Biochemist: The target is immunity protein 50 of a polymorphic toxin system from Granulicella aggregans, possibly just one domain. The binder is a nanobody.

Target: MQVLDIQGYSYEPSEGLLRTLNRSLVTSGGWVIDRRPISSTNYEFTLEIELRFVLDLYAGVIASGVELTRANHLAFTDLCTCRLHLKGSSELRQIIGIRLEVCFLSQQGSNALLHPGYSVA

Starting binder: QVQLVESGGGLVQAGGSLRLSCAASGITLSNAIVAWYRQDPGKQRALVARIDTDGDADYDDSVKGRFTISRDNAKNTVHLQMNSLKPEDTAVYYCNAYDEVRSGQYWGQGTQVTVSS

Folding the sequences together gives this model.
């Protein structure tokens, strides 16, 4: 199974964006295997999706408010281009794994103030 | 404990119909995006139909007009009405639910559908 590593960031509060992102991943046709914090400011989604839906997934990630680096935009568009070369092929139903890490920049210096569980002694 | 249980699969002749059911415990399906997936032997699973919390449904092109996904909130179930079945519809069918309230995603154990010519 091919696995794509994507890194993105957001200035939005993590709780609302993570919920919106998760919904966008699912409505695009993906399914979330795991969602976990990897640090106080970074969260990782592990998901799978059929290659034929990768354009919808890309649009959904962006629409959720995640900003991508240029390299990660290219990684998505390369997959979308690969999808076009497989038109009519059973390989379009191929499952792609995606690890999506999001860094919440508004939280790097004060993340405890944005989440009650972090700010309570 | 969240549990999804599929039922209603079986052997049917081509042209026939089956109604699959996905019954949930531990979550309320009216708050879930629910989908049916199929898996052929030796292949990866593929989306067949999906219904969102507003009742909007999406279908794979190969089943449009033949399959209907519907929600029964009173019984906490989602159904897949499968009409005009073809041998190529033979697969294990899995229910998947994404609970929007808790952002949890769950799978059933699958039910076999076999369509003979």
């Amino acid at each position: 199974m091919q696995v794509l590593d994507i890194q993105g960031y957001s200035y939005e509060p993590s709780e609302g964006l993570l919920r919106t992102l998760n919904r966008s991943l699912v409505t695009s046709g993906g399914w979330v295997i795991d969602r976990r914090p990897i640090s106080s400011t970074n969260y990782e989604f592990t998901l799978e999706i059929e290659l034929r839906f990768v354009l919808d997934l890309y649009a959904g990630v962006i629409a959720s408010g995640v900003e991508l680096t240029r390299a990660n935009h290219l990684a998505f568009t390369d997959l979308c281009t690969c999808r076009l070369h497989l038109k009519g092929s059973s390989e379009l139903r191929q499952i792609i794994g995606i690890r999506l890490e999001v860094c919440f920049l508004s939280q790097q210096g004060s993340n405890a103030l944005l989440h009650p569980g972090y700010s309570v002694a | 404990q969240v549990q999804l249980v599929e039922s209603g699969g079986g052997l049917v002749q081509a042209g026939g119909s089956l109604r699959l059911s996905c019954a949930a415990s531990g979550i309320t399906l009216s708050n879930a995006i629910v989908a049916w997936y199929r898996q052929d032997p030796g292949k990866q699973r593929a989306l067949v139909a999906r219904i969102d919390t507003d009742g909007d449904a999406d279908y794979d092109d190969s089943v449009k007009g033949r399959f209907t996904i519907s929600r029964d909130n009173a019984k906490n179930t989602v159904h897949l009405q499968m009409n005009s079945l073809k041998p190529e519809d033979t697969a294990v069918y899995y229910c998947n639910a994404y609970d929007e309230v808790r952002s949890g995603q769950y799978w059933g154990q699958g039910t076999q559908v076999t369509v003979s010519s």

Where is the site?

Structural biologist: It spans the target's helix around Arg23, strands carrying Trp31 and Arg35, and nearby loops. Nanobody numbering is sequential. Every structure and binding effect here is computed, not measured.

Biochemist: Suppose we introduce Ser103→Asp and Gln105→Glu in the binder's CDR3. What happens to binding?

Structural biologist: Predicted binding drops sharply, with no reliable placement of the binder. Ser103 only grazes the target, while Gln105 lies against target Trp31 and hydrogen-bonds to Val32's backbone. Either new acid could be responsible.

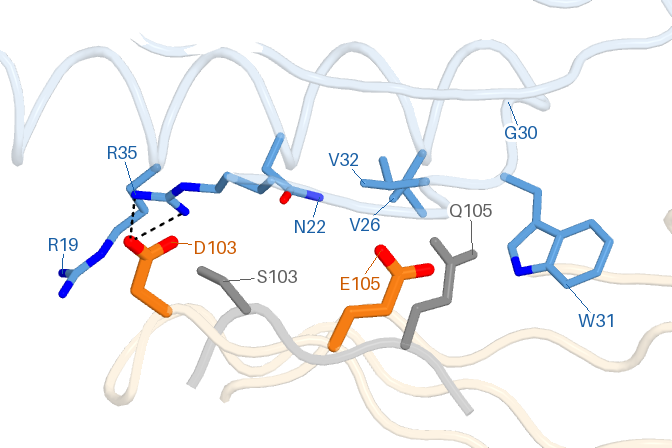
Ser103→Asp and Gln105→Glu near target Arg19, Trp31 and Arg35, with old side chains gray, new ones orange and target residues blue. Only one of the repeated predictions is pictured each time, with dashes for its possible hydrogen bonds; the discussion ignores those that don't recur across predictions.

Biochemist: Is the binder worse with Ser103→Gln alone?

Structural biologist: No, it is predicted to bind better. Glutamine rests against target Arg19 and Arg35 and hydrogen-bonds to the latter, apparently spanning a gap that serine cannot. This becomes the best design so far.

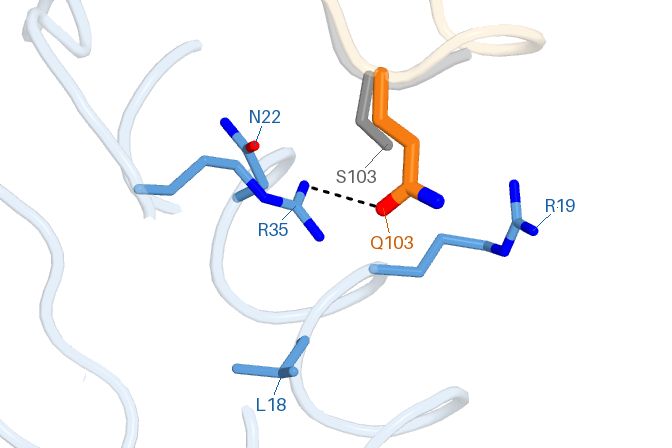
Ser103→Gln beside target Arg19 and Arg35.

Biochemist: Is Gly104→Asp, next door, bad news?

Structural biologist: No, predicted binding rises, and we keep it. Glycine makes no lasting contact, whereas aspartate forms a salt bridge with target Arg35. Gln103 and Tyr98 also gain hydrogen bonds to the target helix while some other contacts fade, so charge pairing may be only part of the benefit.

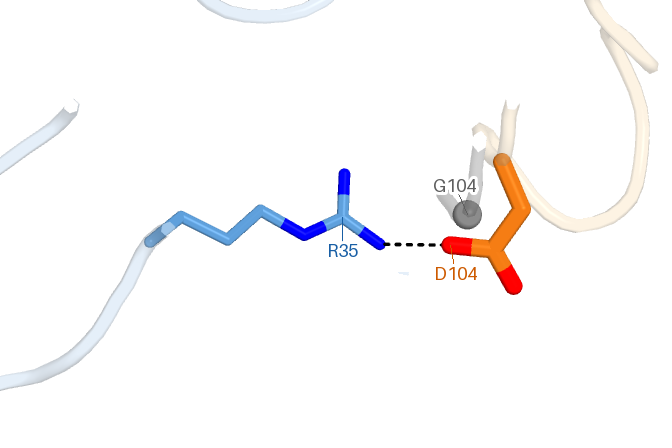
Gly104→Asp beside target Arg35.

Biochemist: With Gln103→Ser, is the complex more or less stable?

Structural biologist: Less stable, by prediction. Serine retains the main-chain hydrogen bonds to target Asn22 and Arg35 but loses glutamine's packing and hydrogen bond at Arg19, again suggesting that reach matters. Gln103 stays.

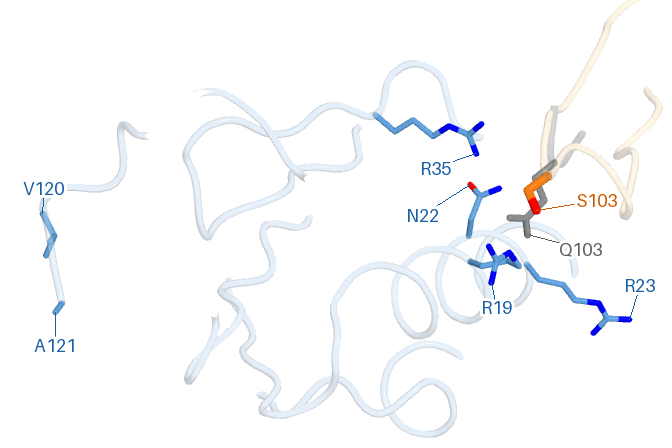
Gln103→Ser near target Arg19, Asn22 and Arg35.

Biochemist: Tell me what Gln103→Phe with Gln105→Ile does to affinity.

Structural biologist: It greatly lowers predicted affinity, leaving no trustworthy complex. Both glutamines hydrogen-bond to the target's backbone, which neither hydrophobic side chain can do, but this mutant cannot separate their effects.

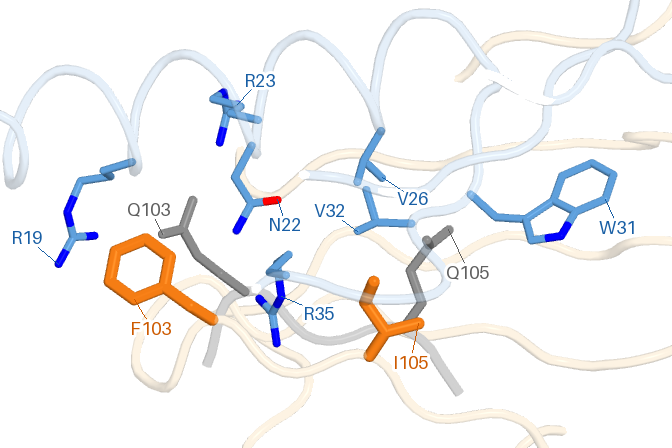
Gln103→Phe and Gln105→Ile near target Arg19, Trp31 and Val32.

Biochemist: Is the binder improved by Gln105→Ile alone?

Structural biologist: It appears not; predicted binding is far worse, with no dependable pose. Gln105 nestles against target Val26 and Trp31 while bonding to Val32's backbone. Isoleucine is branched and lacks the amide, so hydrophobicity alone seems insufficient here.

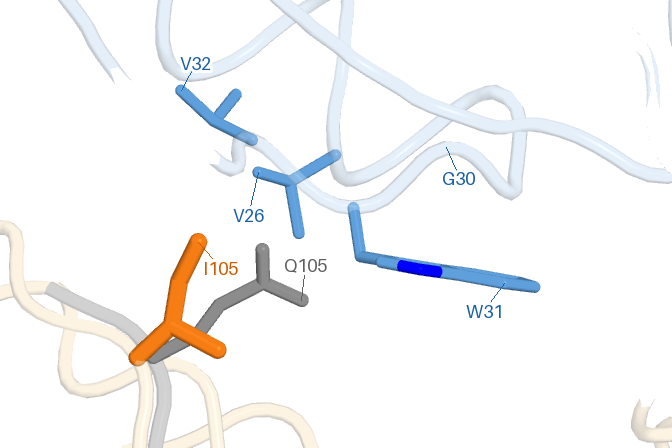
Gln105→Ile, overlaid on the earlier design's pose, near target Val26, Trp31 and Val32.

Biochemist: What happens with Ile33→Leu in CDR1 and Val101→Thr in CDR3?

Structural biologist: Predicted binding increases, making this the best design so far. Leucine settles against target Thr27, which isoleucine only brushes, while neither residue at 101 makes steady contact. Leucine's fit is a plausible cause, but neither change is isolated.

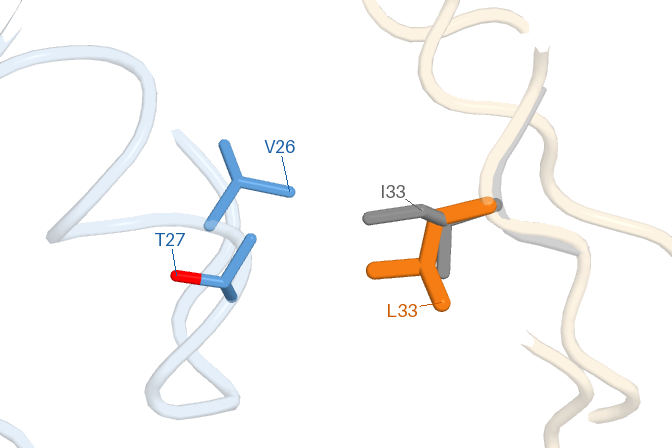
Ile33→Leu near target Val26 and Thr27.

Biochemist: Is binding worse after Ala32→Ser in CDR1?

Structural biologist: No, it is predicted to be about the same. Neither side chain consistently reaches the target, so Ala32 stays.

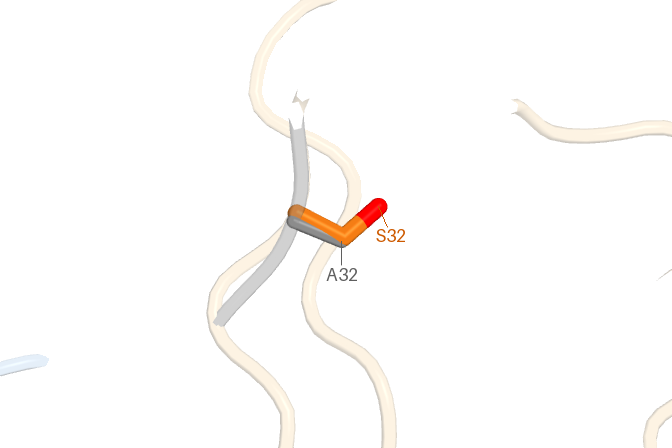
Ala32→Ser, with no target residue close enough to draw.

Biochemist: Is Tyr98→Asn with Glu100→Asp, both in CDR3, bad news?

Structural biologist: Yes, predicted binding suffers badly, and the placement becomes uncertain. Tyr98 covers target Arg23 and Val26, and Glu100 forms a salt bridge with Arg23. Both replacements are shorter and may fall short of these partners. Either could be to blame.

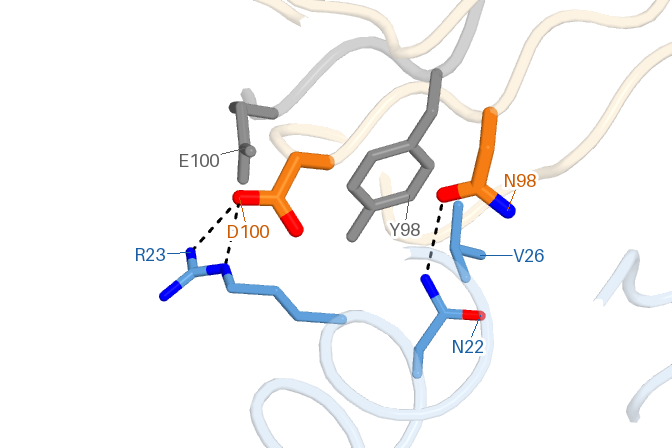
Tyr98→Asn and Glu100→Asp near target Arg23 and Val26.

Biochemist: Would Tyr98→Trp with Gln103→Arg make the complex more or less stable?

Structural biologist: Much less stable in the prediction, with no credible arrangement. Tryptophan may crowd the helix where tyrosine fits, and arginine brings positive charge toward target Arg19 and Arg35. Both explanations are inferences.

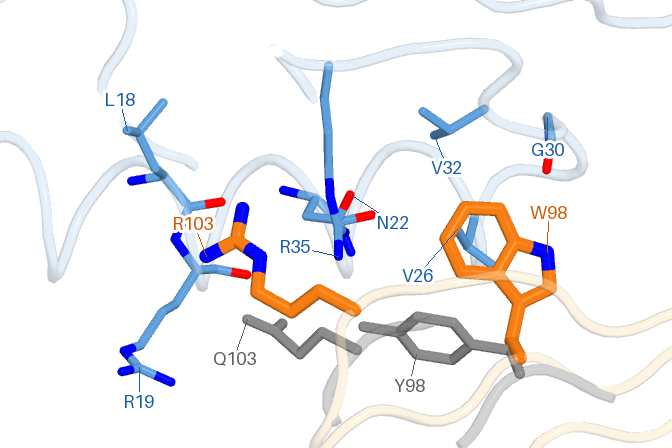
Tyr98→Trp and Gln103→Arg, overlaid on the earlier design's pose, near target Arg19, Val26 and Arg35.

Biochemist: What do Leu33→Ser and Tyr98→Phe do to affinity?

Structural biologist: They lower predicted affinity. Phenylalanine still covers target Arg23 and Val26, but serine loses the Thr27 contact, and Gln103 trades its hydrogen bond to Arg19 for one to Asn22. The cost could come from losing leucine, tyrosine's hydroxyl, or both.

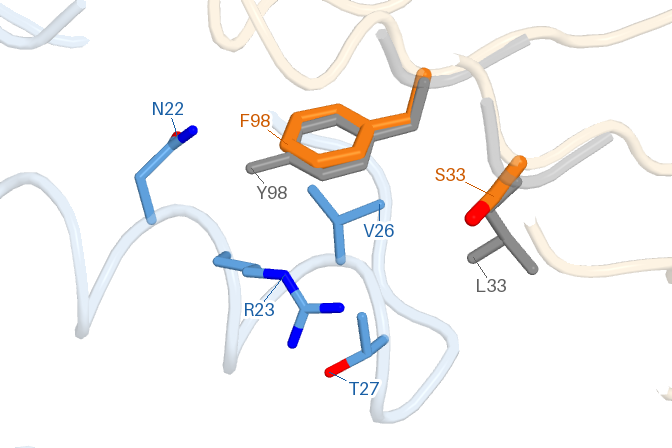
Leu33→Ser and Tyr98→Phe near target Arg23, Val26 and Thr27.

Biochemist: Is the binder improved by Tyr98→His?

Structural biologist: It appears not; modelled binding worsens greatly, and no convincing pose emerges. Histidine's smaller, more polar ring probably covers target Arg23 and Val26 poorly.

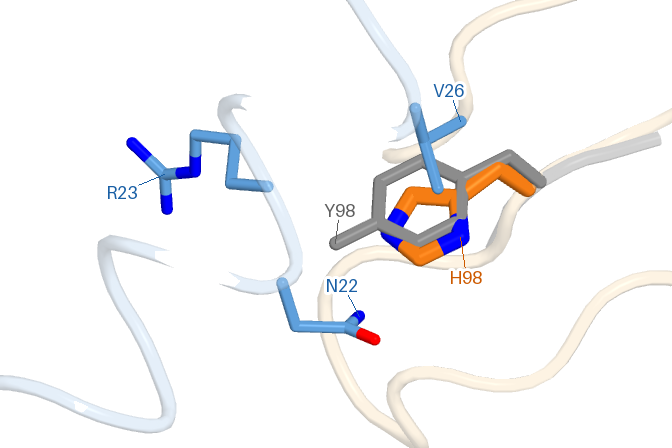
Tyr98→His near target Arg23 and Val26.

Biochemist: Suppose we introduce Leu33→Gly and Tyr98→Trp. What happens?

Structural biologist: Predicted binding falls steeply, with no reliable docking. Glycine has no side chain to meet target Thr27, and tryptophan may be too bulky against Arg23 and Val26. Their contributions cannot be separated.

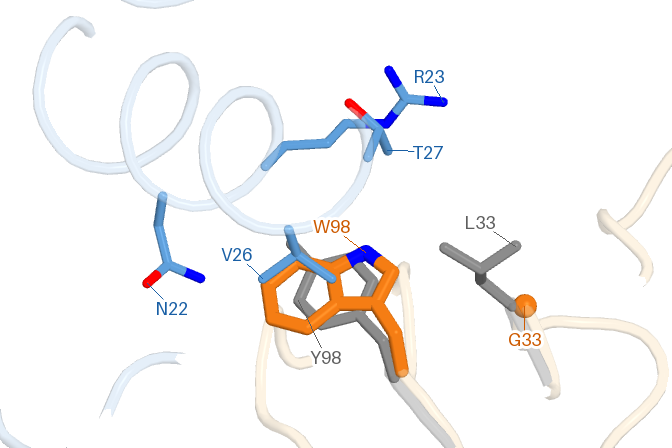
Leu33→Gly and Tyr98→Trp, overlaid on the earlier design's pose, near target Arg23, Val26 and Thr27.

Biochemist: Is the binder worse after Tyr98→Leu?

Structural biologist: Yes, it is predicted to bind far worse, and its position is unresolved. Leucine is hydrophobic but lacks a flat ring, which may be what suits the surface of target Arg23 and Val26.

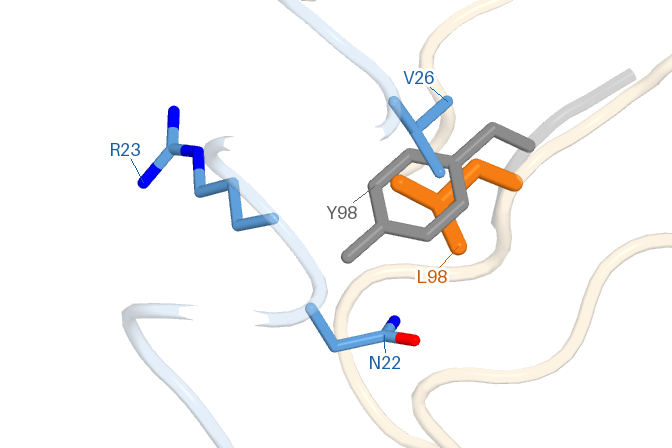
Tyr98→Leu near target Arg23 and Val26.

Biochemist: Is Asp54→Gly in CDR2 bad news?

Structural biologist: No, the prediction is essentially neutral. Neither residue has a steady partner on the target, and Asp54 stays.

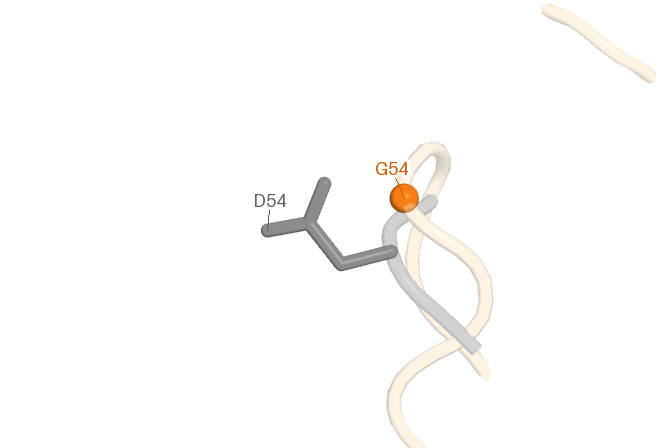
Asp54→Gly, with no target residue close enough to draw.

Biochemist: With Leu33→Phe, is the complex more or less stable?

Structural biologist: Less stable, as modelled. Phenylalanine keeps the contact with target Thr27 and adds Arg23, so the contacts alone don't explain the loss. The larger ring may simply fit less comfortably.

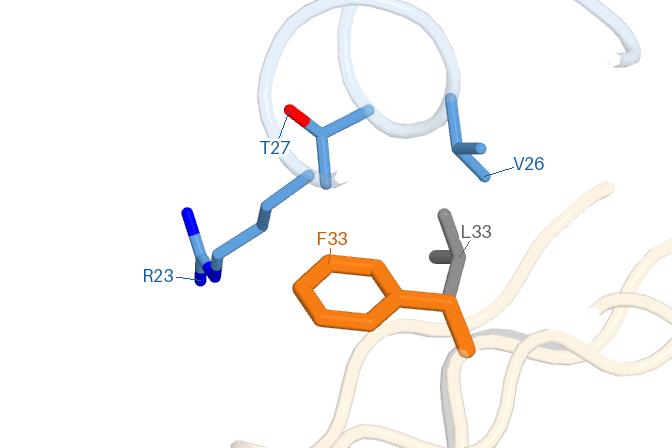
Leu33→Phe near target Arg23 and Thr27.

Biochemist: Tell me what Glu100→Leu does to affinity.

Structural biologist: It lowers predicted affinity drastically, with no believable pose. Glutamate both lies along target Arg23 and pairs with its charge. Leucine cannot form that salt bridge, which probably explains the loss.

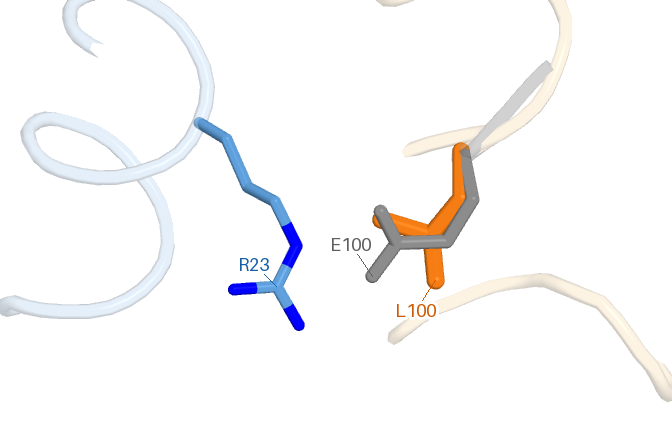
Glu100→Leu, overlaid on the earlier design's pose, beside target Arg23.

Biochemist: Is the binder improved by Leu33→Ser with Gln103→Lys?

Structural biologist: It appears not; predicted binding is far weaker and the placement uncertain. Serine is probably too small to reach target Thr27, and lysine replaces a neutral amide with positive charge near Arg19 and Arg35. Repulsion is plausible, though not isolated.

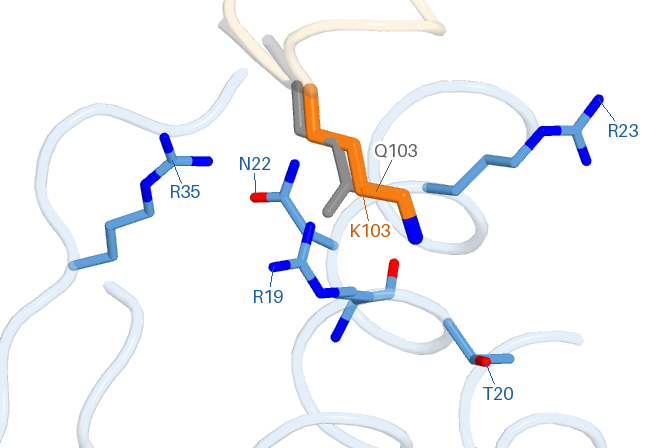
Gln103→Lys, overlaid on the earlier design's pose, near target Arg19 and Arg35.

Biochemist: Which design is best overall?

Structural biologist: The one carrying Ile33→Leu, Val101→Thr, Ser103→Gln and Gly104→Asp. It is predicted to bind far better than the start, with moderate confidence in its interface.

Final binder: QVQLVESGGGLVQAGGSLRLSCAASGITLSNALVAWYRQDPGKQRALVARIDTDGDADYDDSVKGRFTISRDNAKNTVHLQMNSLKPEDTAVYYCNAYDETRQDQYWGQGTQVTVSS

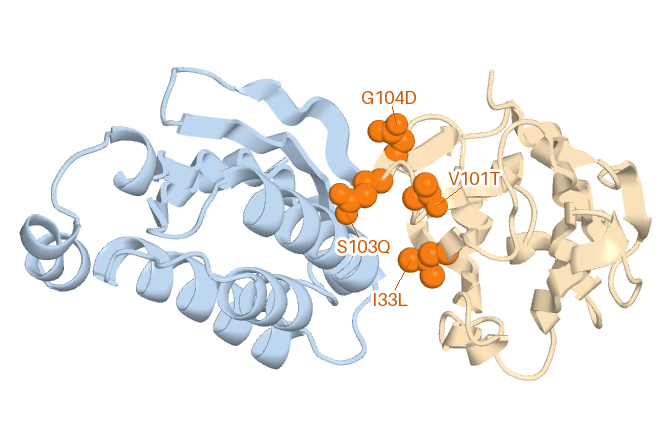
The whole final complex, with the target pale blue, the binder pale orange and side chains that differ from the start as orange spheres.

Biochemist: So what does this target want from a binder?

Structural biologist: The predictions favor a CDR3 that complements its arginines: Glu100 pairing with target Arg23, Asp104 with Arg35, and a long, neutral Gln103 reaching Arg19. They favor tyrosine's ring at 98 over target Arg23 and Val26, glutamine at 105 bonding to Val32's backbone, and a medium hydrophobic residue like Leu33 against Thr27.

The binder's other contacts persist but are untested: Tyr37 and Trp107 against target Trp31, Gln44 against Ile95, Leu47 against Phe53, Arg50 bonding to Thr27, and Asp60 pairing with Arg52 and Arg93. Binder positions 32 and 54 seem tolerant.

The predictions argue against histidine or leucine at 98, leucine at 100, isoleucine at 105, serine at 103 and phenylalanine at 33. Positive charge at 103, tryptophan at 98 and tiny residues at 33 also look unfavorable, though only in combination with other changes.